# Tuning an antibody Fv against a DUF1059 protein

The target is a DUF1059 domain-containing protein from Actinomycetota: MKSMTCNQLGGACEQIFSGETFDELASQSQRHGKEMFGANDGPHMAAMGKMMELMNSGEMDSWMAARKAEFEAL

The starting Fv, numbered sequentially along each chain: VH: EVQLQQSGPELVKPGASVKISCKASGYTFKNYFLHWVKQSHGKSLEWVGYTFASFDVTGYNQKFKSKATLTLDNSSRTAYMELRSLTSEDSAVYYCVRVEYVRGAYVFRYWGQGTTLTVSS VL: DIKMTQSPSSMYASLGERVTITCKASQGISNYLSWFQQKPGKSPKTLIYRASSLEDGVPSRFSGSGSGQDYSLTISSLEYEDMGIYYCLQTLLFPATFGAGTKLELK

Backbone model:
Amino acid sequence: MKSMTCNQLGGACEQIFSGETFDELASQSQRHGKEMFGANDGPHMAAMGKMMELMNSGEMDSWMAARKAEFEAL
Amino acid sequence: EVQLQQSGPELVKPGASVKISCKASGYTFKNYFLHWVKQSHGKSLEWVGYTFASFDVTGYNQKFKSKATLTLDNSSRTAYMELRSLTSEDSAVYYCVRVEYVRGAYVFRYWGQGTTLTVSS
Amino acid sequence: DIKMTQSPSSMYASLGERVTITCKASQGISNYLSWFQQKPGKSPKTLIYRASSLEDGVPSRFSGSGSGQDYSLTISSLEYEDMGIYYCLQTLLFPATFGAGTKLELK
Repeated sequence: MKSMTCNQLGGACEQIFSGETFDELASQSQRHGKEMFGANDGPHMAAMGKMMELMNSGEMDSWMAARKAEFEAL
Repeated sequence: EVQLQQSGPELVKPGASVKISCKASGYTFKNYFLHWVKQSHGKSLEWVGYTFASFDVTGYNQKFKSKATLTLDNSSRTAYMELRSLTSEDSAVYYCVRVEYVRGAYVFRYWGQGTTLTVSS
Repeated sequence: DIKMTQSPSSMYASLGERVTITCKASQGISNYLSWFQQKPGKSPKTLIYRASSLEDGVPSRFSGSGSGQDYSLTISSLEYEDMGIYYCLQTLLFPATFGAGTKLELK
């Protein structure tokens, strides 16, 4: 069982996600993000904007790989 | 060249529904927010909500959540806004807007030509 | 919601005149403020983003300034094509909210 925060996974808060695989944490982070976006949470809207920049710069895949490596090292 | 082509003007009766389309070209559709803005009486501007295909998210101004449904179709690169239970207060010009995030700020950079909705009794 | 109070609601100015339009936010918005121009029958066009950054292709006579709650758009020397309605928009918090607009007319 490994844990990462919302902030560590590209969000804007300290909510903790736990699981045995990176995909489990990523799914929890995505569900939390959708709830915060639906509530128009300012910090999470800003975090989503940064993720859009990563996608458009072609850096999203390397960013995700770094997050997965951080997970594996825990 | 970024272009947002909206569907044509609508004249509808109270109580009906309408679906306004916004067809995008010149960019990777799923990588950008598409927001909707209402302009009443040729002046008053209000943010309605957005869609973002890459994250499969939709957000609403709470004022419009019971009025509007925002959807998108990636294969046709088209966003839709459905307005329901129409009243004369829904008469307005509706814009779709491609919104960017630049140096820490959202920028409402590319606007569609607008769709005029007239709800007549 | 953040309320944007825009002043004046309308004004007349002469060619070559310095024009200033203001927006006051109901709370600090950390320079997350844009300015738009809308000409009759046209869509809004972004002039300024992040309070003071000029969009590409916008003439250098346009400038933005301000911080916290108080922001201004200035046209250093008014030209005929500058007539229209000007809006501010805050994007710090959603719902994003617009000012009520300033109609700029030439004398």

All structures and binding effects described here are computed predictions, not laboratory measurements.

## Side chains along the target's helices

The first design combines heavy Tyr50 to Trp with heavy Tyr101 to Leu, and shows a large loss in predicted affinity. In the parent sequence, heavy Tyr50 rests on target Met45 and Met48, while heavy Tyr101 covers target Ala46, Gly49, Lys50 and Glu53. The variant cannot be placed reliably, and neither substitution can be blamed alone.

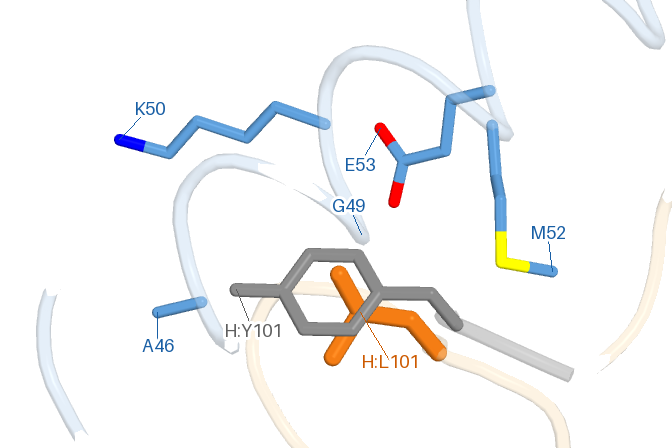
Heavy Tyr101 to Leu, with the old side chain gray, the new one orange, and target Ala46, Gly49, Lys50 and Glu53 blue. In every panel, a dashed line is a polar contact in that particular model; the discussion ignores those that don't recur across predictions.

Changing heavy Ser54 to Val leaves predicted affinity about the same. Both residues touch target Met55, so the extra hydrophobic surface finds no new partner. Serine stays.

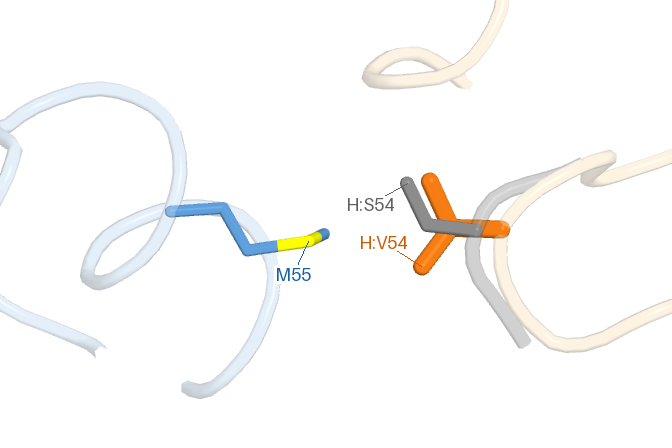
Heavy Ser54 to Val beside target Met55.

Modelled affinity after light Phe94 to Asn turns out lower. The ring lies against target Asn40 and Met45, and a small polar amide probably covers methionine poorly, though the new binding geometry is uncertain. Phenylalanine stays.

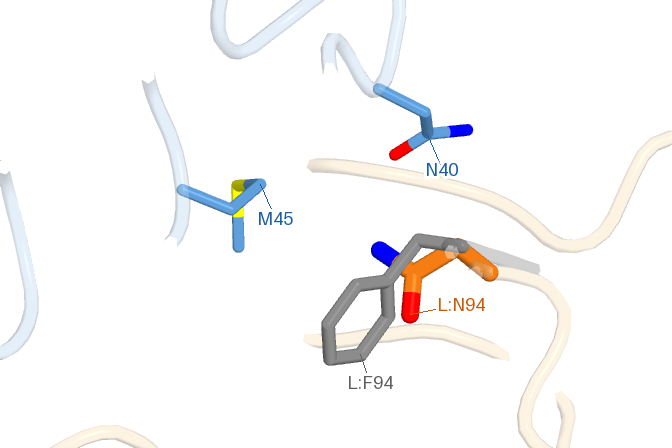
Light Phe94 to Asn near target Asn40 and Met45.

Heavy Tyr50 to Ser gives a gain in predicted affinity. This CDR-H2 position trades target Met45 and Met48 for Phe37. Heavy Phe33 also reaches target Phe37 and Gly49, although heavy Tyr101 loses target Lys50 and Glu53. Removing bulk may let the surfaces settle into a better fit. Heavy Ser50 enters the parent sequence.

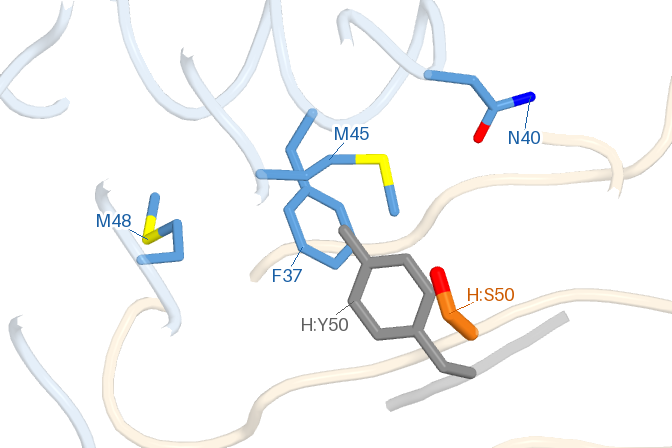
Heavy Tyr50 to Ser among target Phe37, Met45 and Met48.

Changing heavy Phe52 to Val decreases predicted affinity. Valine keeps target Met52 and gains Phe37 but gives up Met48 and Met55, while heavy Asn31 loses a hydrogen bond to target Asn56. The shorter side chain seems to leave the methionines less well covered, and it is set aside.

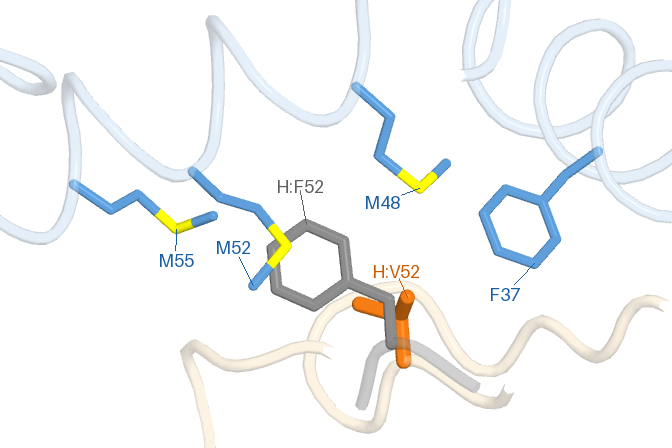
Heavy Phe52 to Val among target Phe37, Met48, Met52 and Met55.

With heavy Tyr101 to Asp and light Phe94 to Tyr, computed affinity is far lower. The light-chain ring keeps its partners, but heavy Asp101 loses target Ala46 and sits close to the negative charge of Glu53. Repulsion is a plausible cause, though the pairing prevents proof. Neither substitution is kept.

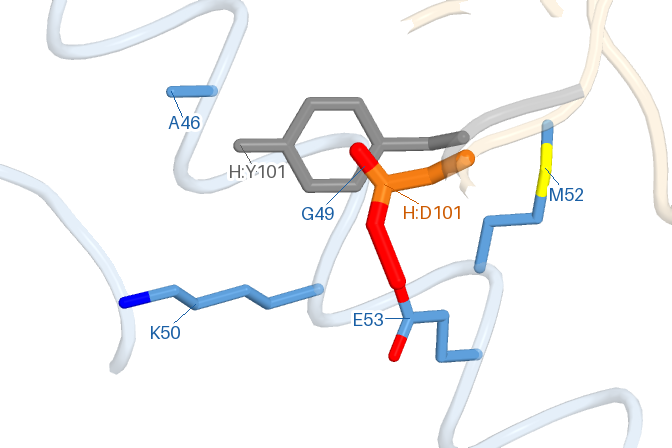
Heavy Tyr101 to Asp near target Ala46, Gly49 and Glu53.

## CDR-H1 and CDR-H2

Heavy Phe29 to Ser brings a predicted gain in affinity. Phenylalanine makes no consistent target contact and serine only grazes target Asn56, so the benefit is probably indirect, perhaps through loop shape. Heavy Asn31, Phe52 and Phe55 gain packing against target Asn56, Phe37 and Gln30 respectively, while heavy Tyr32 loses target Met52 and Asn56. Heavy Ser29 is carried forward.

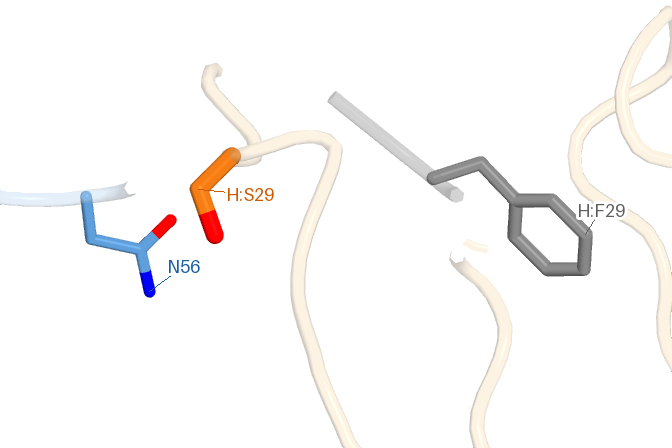
Heavy Phe29 to Ser near target Asn56, with the old binder overlaid on the new pose.

Changing heavy Thr51 to Val sharply reduces predicted affinity and leaves no dependable model of the complex. Threonine only brushes target Phe37, so its contacts do not explain the result. Valine is similar in size, which suggests the hydroxyl matters within the antibody. Threonine stays.

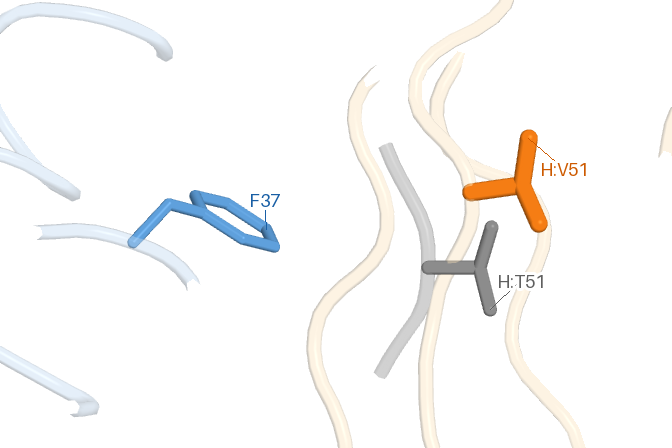
Heavy Thr51 to Val beside target Phe37.

Expected affinity after heavy Thr51 to Tyr with heavy Tyr101 to Leu turns out far lower. One substitution adds bulk near target Phe37, and the other removes a ring from target Ala46, Gly49 and Lys50. The complex is uncertain and either could be responsible. Both are dropped.

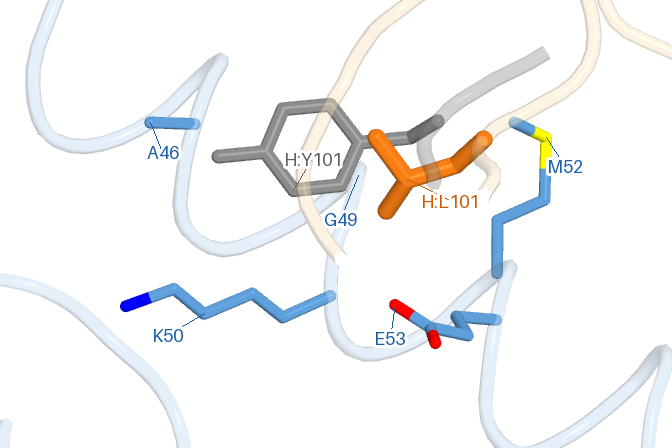
Heavy Tyr101 to Leu near target Ala46, Gly49 and Lys50.

The design pairing heavy Phe52 to Leu with heavy Thr58 to Leu shows a large predicted loss. In the parent sequence, heavy Phe52 meets target Phe37, Met48 and Met52, while heavy Thr58 skims target Phe37 and Gly38. No trustworthy arrangement emerges to show what the leucines do, and neither is kept.

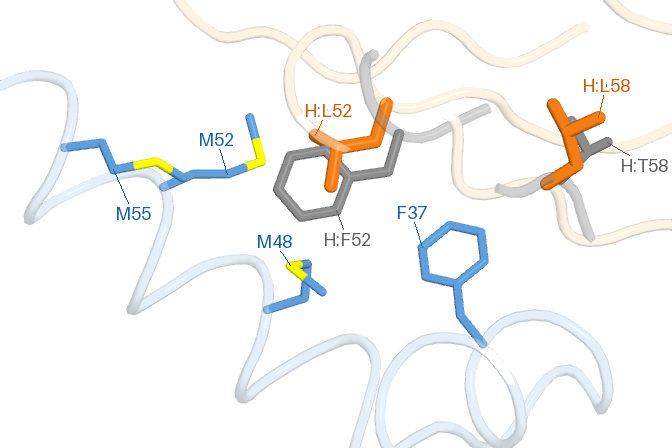
Heavy Phe52 to Leu and Thr58 to Leu, with target Phe37, Met48 and Met52.

Changing heavy Phe55 to Tyr hardly alters predicted affinity. The ring holds on to target Lys34 and Met48 but leaves Gln30 and Met55, suggesting that those contacts are dispensable here. Phenylalanine remains.

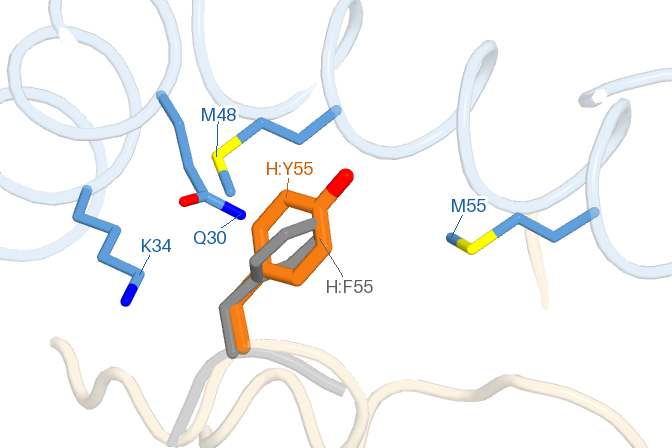
Heavy Phe55 to Tyr among target Gln30, Lys34, Met48 and Met55.

## Around target Met45 and Ala46

Modelled affinity after heavy Tyr106 to Phe is far lower. The ring lies against target Met45 and Ala46, but without a hydroxyl it cannot hydrogen-bond to the Ala46 backbone. A backbone hydrogen bond from heavy Arg103 to target Glu53 also disappears. The hydroxyl probably helps position CDR-H3, and tyrosine is retained.

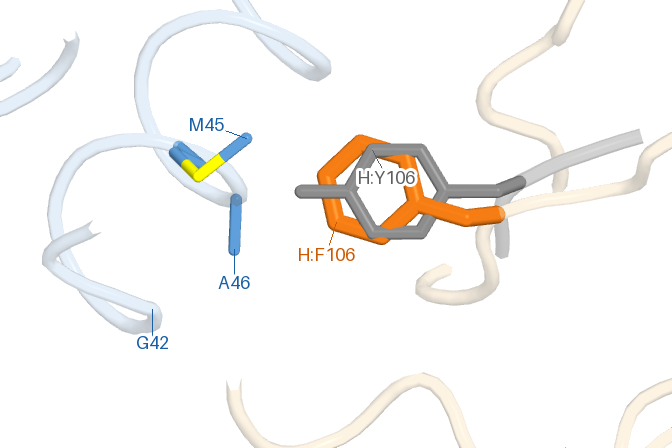
Heavy Tyr106 to Phe beside target Gly42, Met45 and Ala46.

Heavy Ser50 to Ala produces a large loss in predicted affinity, with no reliable placement on the target. Serine's faint contacts with target Phe37 and Met45 do not account for this. Small size alone seems insufficient, perhaps because the hydroxyl supports local structure. Serine stays.

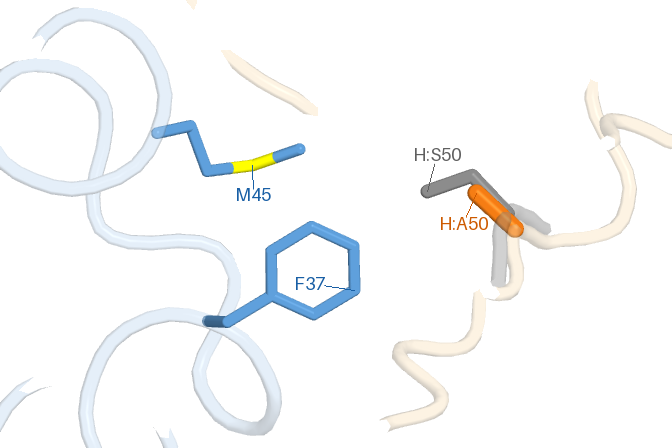
Heavy Ser50 to Ala near target Phe37 and Met45.

Changing heavy Tyr101 to Trp greatly decreases predicted affinity. Tyrosine lies over target Ala46, Gly49 and Lys50, where the small residues offer a shallow surface for a ring. The larger indole may not fit, although the model is too uncertain to show a clash. Tyrosine stays.

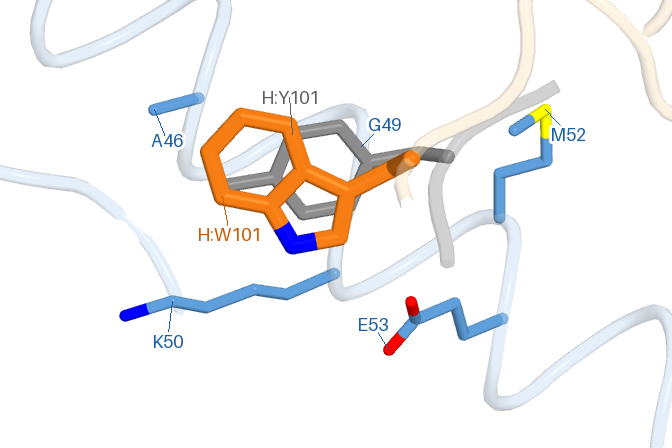
Heavy Tyr101 to Trp near target Ala46, Gly49 and Lys50.

## Around target Met52, Met55 and Asn56

After heavy Phe52 to Val together with heavy Ser54 to Val, predicted affinity turns out higher. Heavy Val52 keeps target Phe37 and Met52 but releases Met48, which heavy Val57 picks up. Heavy Val54 presses on target Met52 and Met55, where serine only grazed Met55. Both enter the parent sequence.

Singly, these substitutions were unfavorable and neutral respectively, so the valines may compensate for each other. Those designs had different parent sequences, however, so the background could also matter.

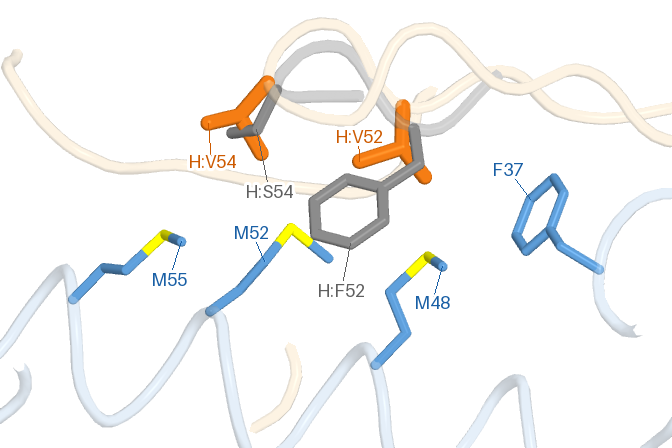
Heavy Phe52 to Val and Ser54 to Val among target Phe37, Met48, Met52 and Met55.

Heavy Asn31 to Gln yields essentially no change in predicted affinity. Glutamine loses the side-chain hydrogen bond to target Asn56, keeps the backbone one and adds contact with target Met55. The exchange appears even, and asparagine stays.

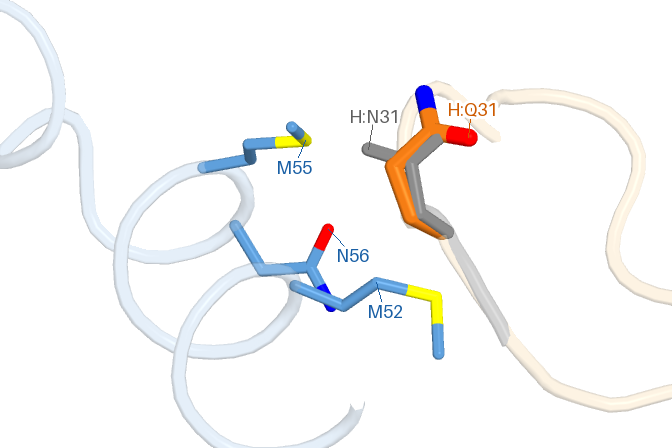
Heavy Asn31 to Gln beside target Met52, Met55 and Asn56.

Combining heavy Asn31 to Ala with light Tyr32 to Lys strongly lowers predicted affinity. Alanine has the same partners as glutamine did, which casts suspicion on the lysine without isolating it. Light Lys32 loses tyrosine's slight contact with target Ala46, and the hydrogen bond from heavy Tyr106 shifts from the backbone of target Ala46 to that of Met45. Neither substitution is kept.

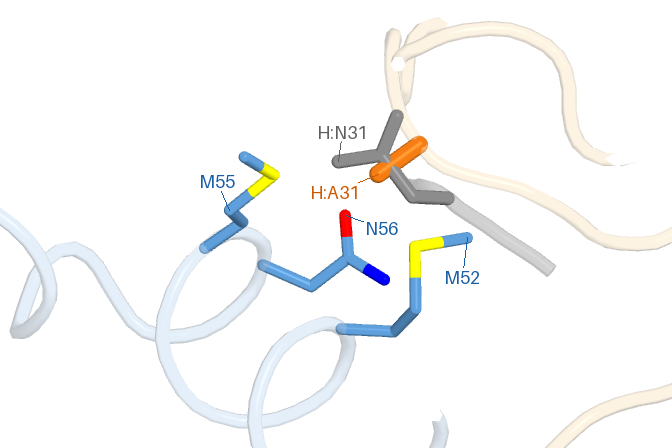
Heavy Asn31 to Ala beside target Met52, Met55 and Asn56.

## The whole interface

The best design carries heavy Phe29 to Ser, Tyr50 to Ser, Phe52 to Val and Ser54 to Val. It is predicted to bind far better than the starting Fv, through a confidently modelled interface.

Its sequence: VH: EVQLQQSGPELVKPGASVKISCKASGYTSKNYFLHWVKQSHGKSLEWVGSTVAVFDVTGYNQKFKSKATLTLDNSSRTAYMELRSLTSEDSAVYYCVRVEYVRGAYVFRYWGQGTTLTVSS VL: DIKMTQSPSSMYASLGERVTITCKASQGISNYLSWFQQKPGKSPKTLIYRASSLEDGVPSRFSGSGSGQDYSLTISSLEYEDMGIYYCLQTLLFPATFGAGTKLELK

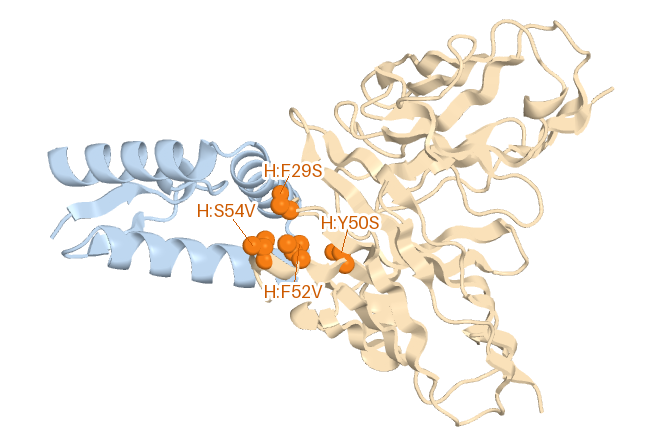
The final complex, with the target pale blue, the binder pale orange and the substituted side chains as orange spheres.

The predictions favor hydrophobic cover for target Phe37, Met48, Met52 and Met55, supplied by rings at heavy 33 and 55 and compact valines at heavy 52, 54 and 57, with Val52 and Val54 introduced together. They also favor serine at heavy 29 and 50 and threonine at heavy 51, although these hardly touch the target.

Around that patch, the preferred binder lays heavy Tyr101 over target Ala46 and Gly49, bonds the heavy Tyr106 hydroxyl to the target backbone, and sets an aromatic light residue 94 against target Asn40 and Met45. Heavy 31 can reach target Asn56 as either asparagine or glutamine. The predictions argue against removing the hydroxyls at heavy 50, 51 and 106, against a bulky residue at heavy 50 or tryptophan at heavy 101, and, less certainly, against placing negative charge beside target Glu53.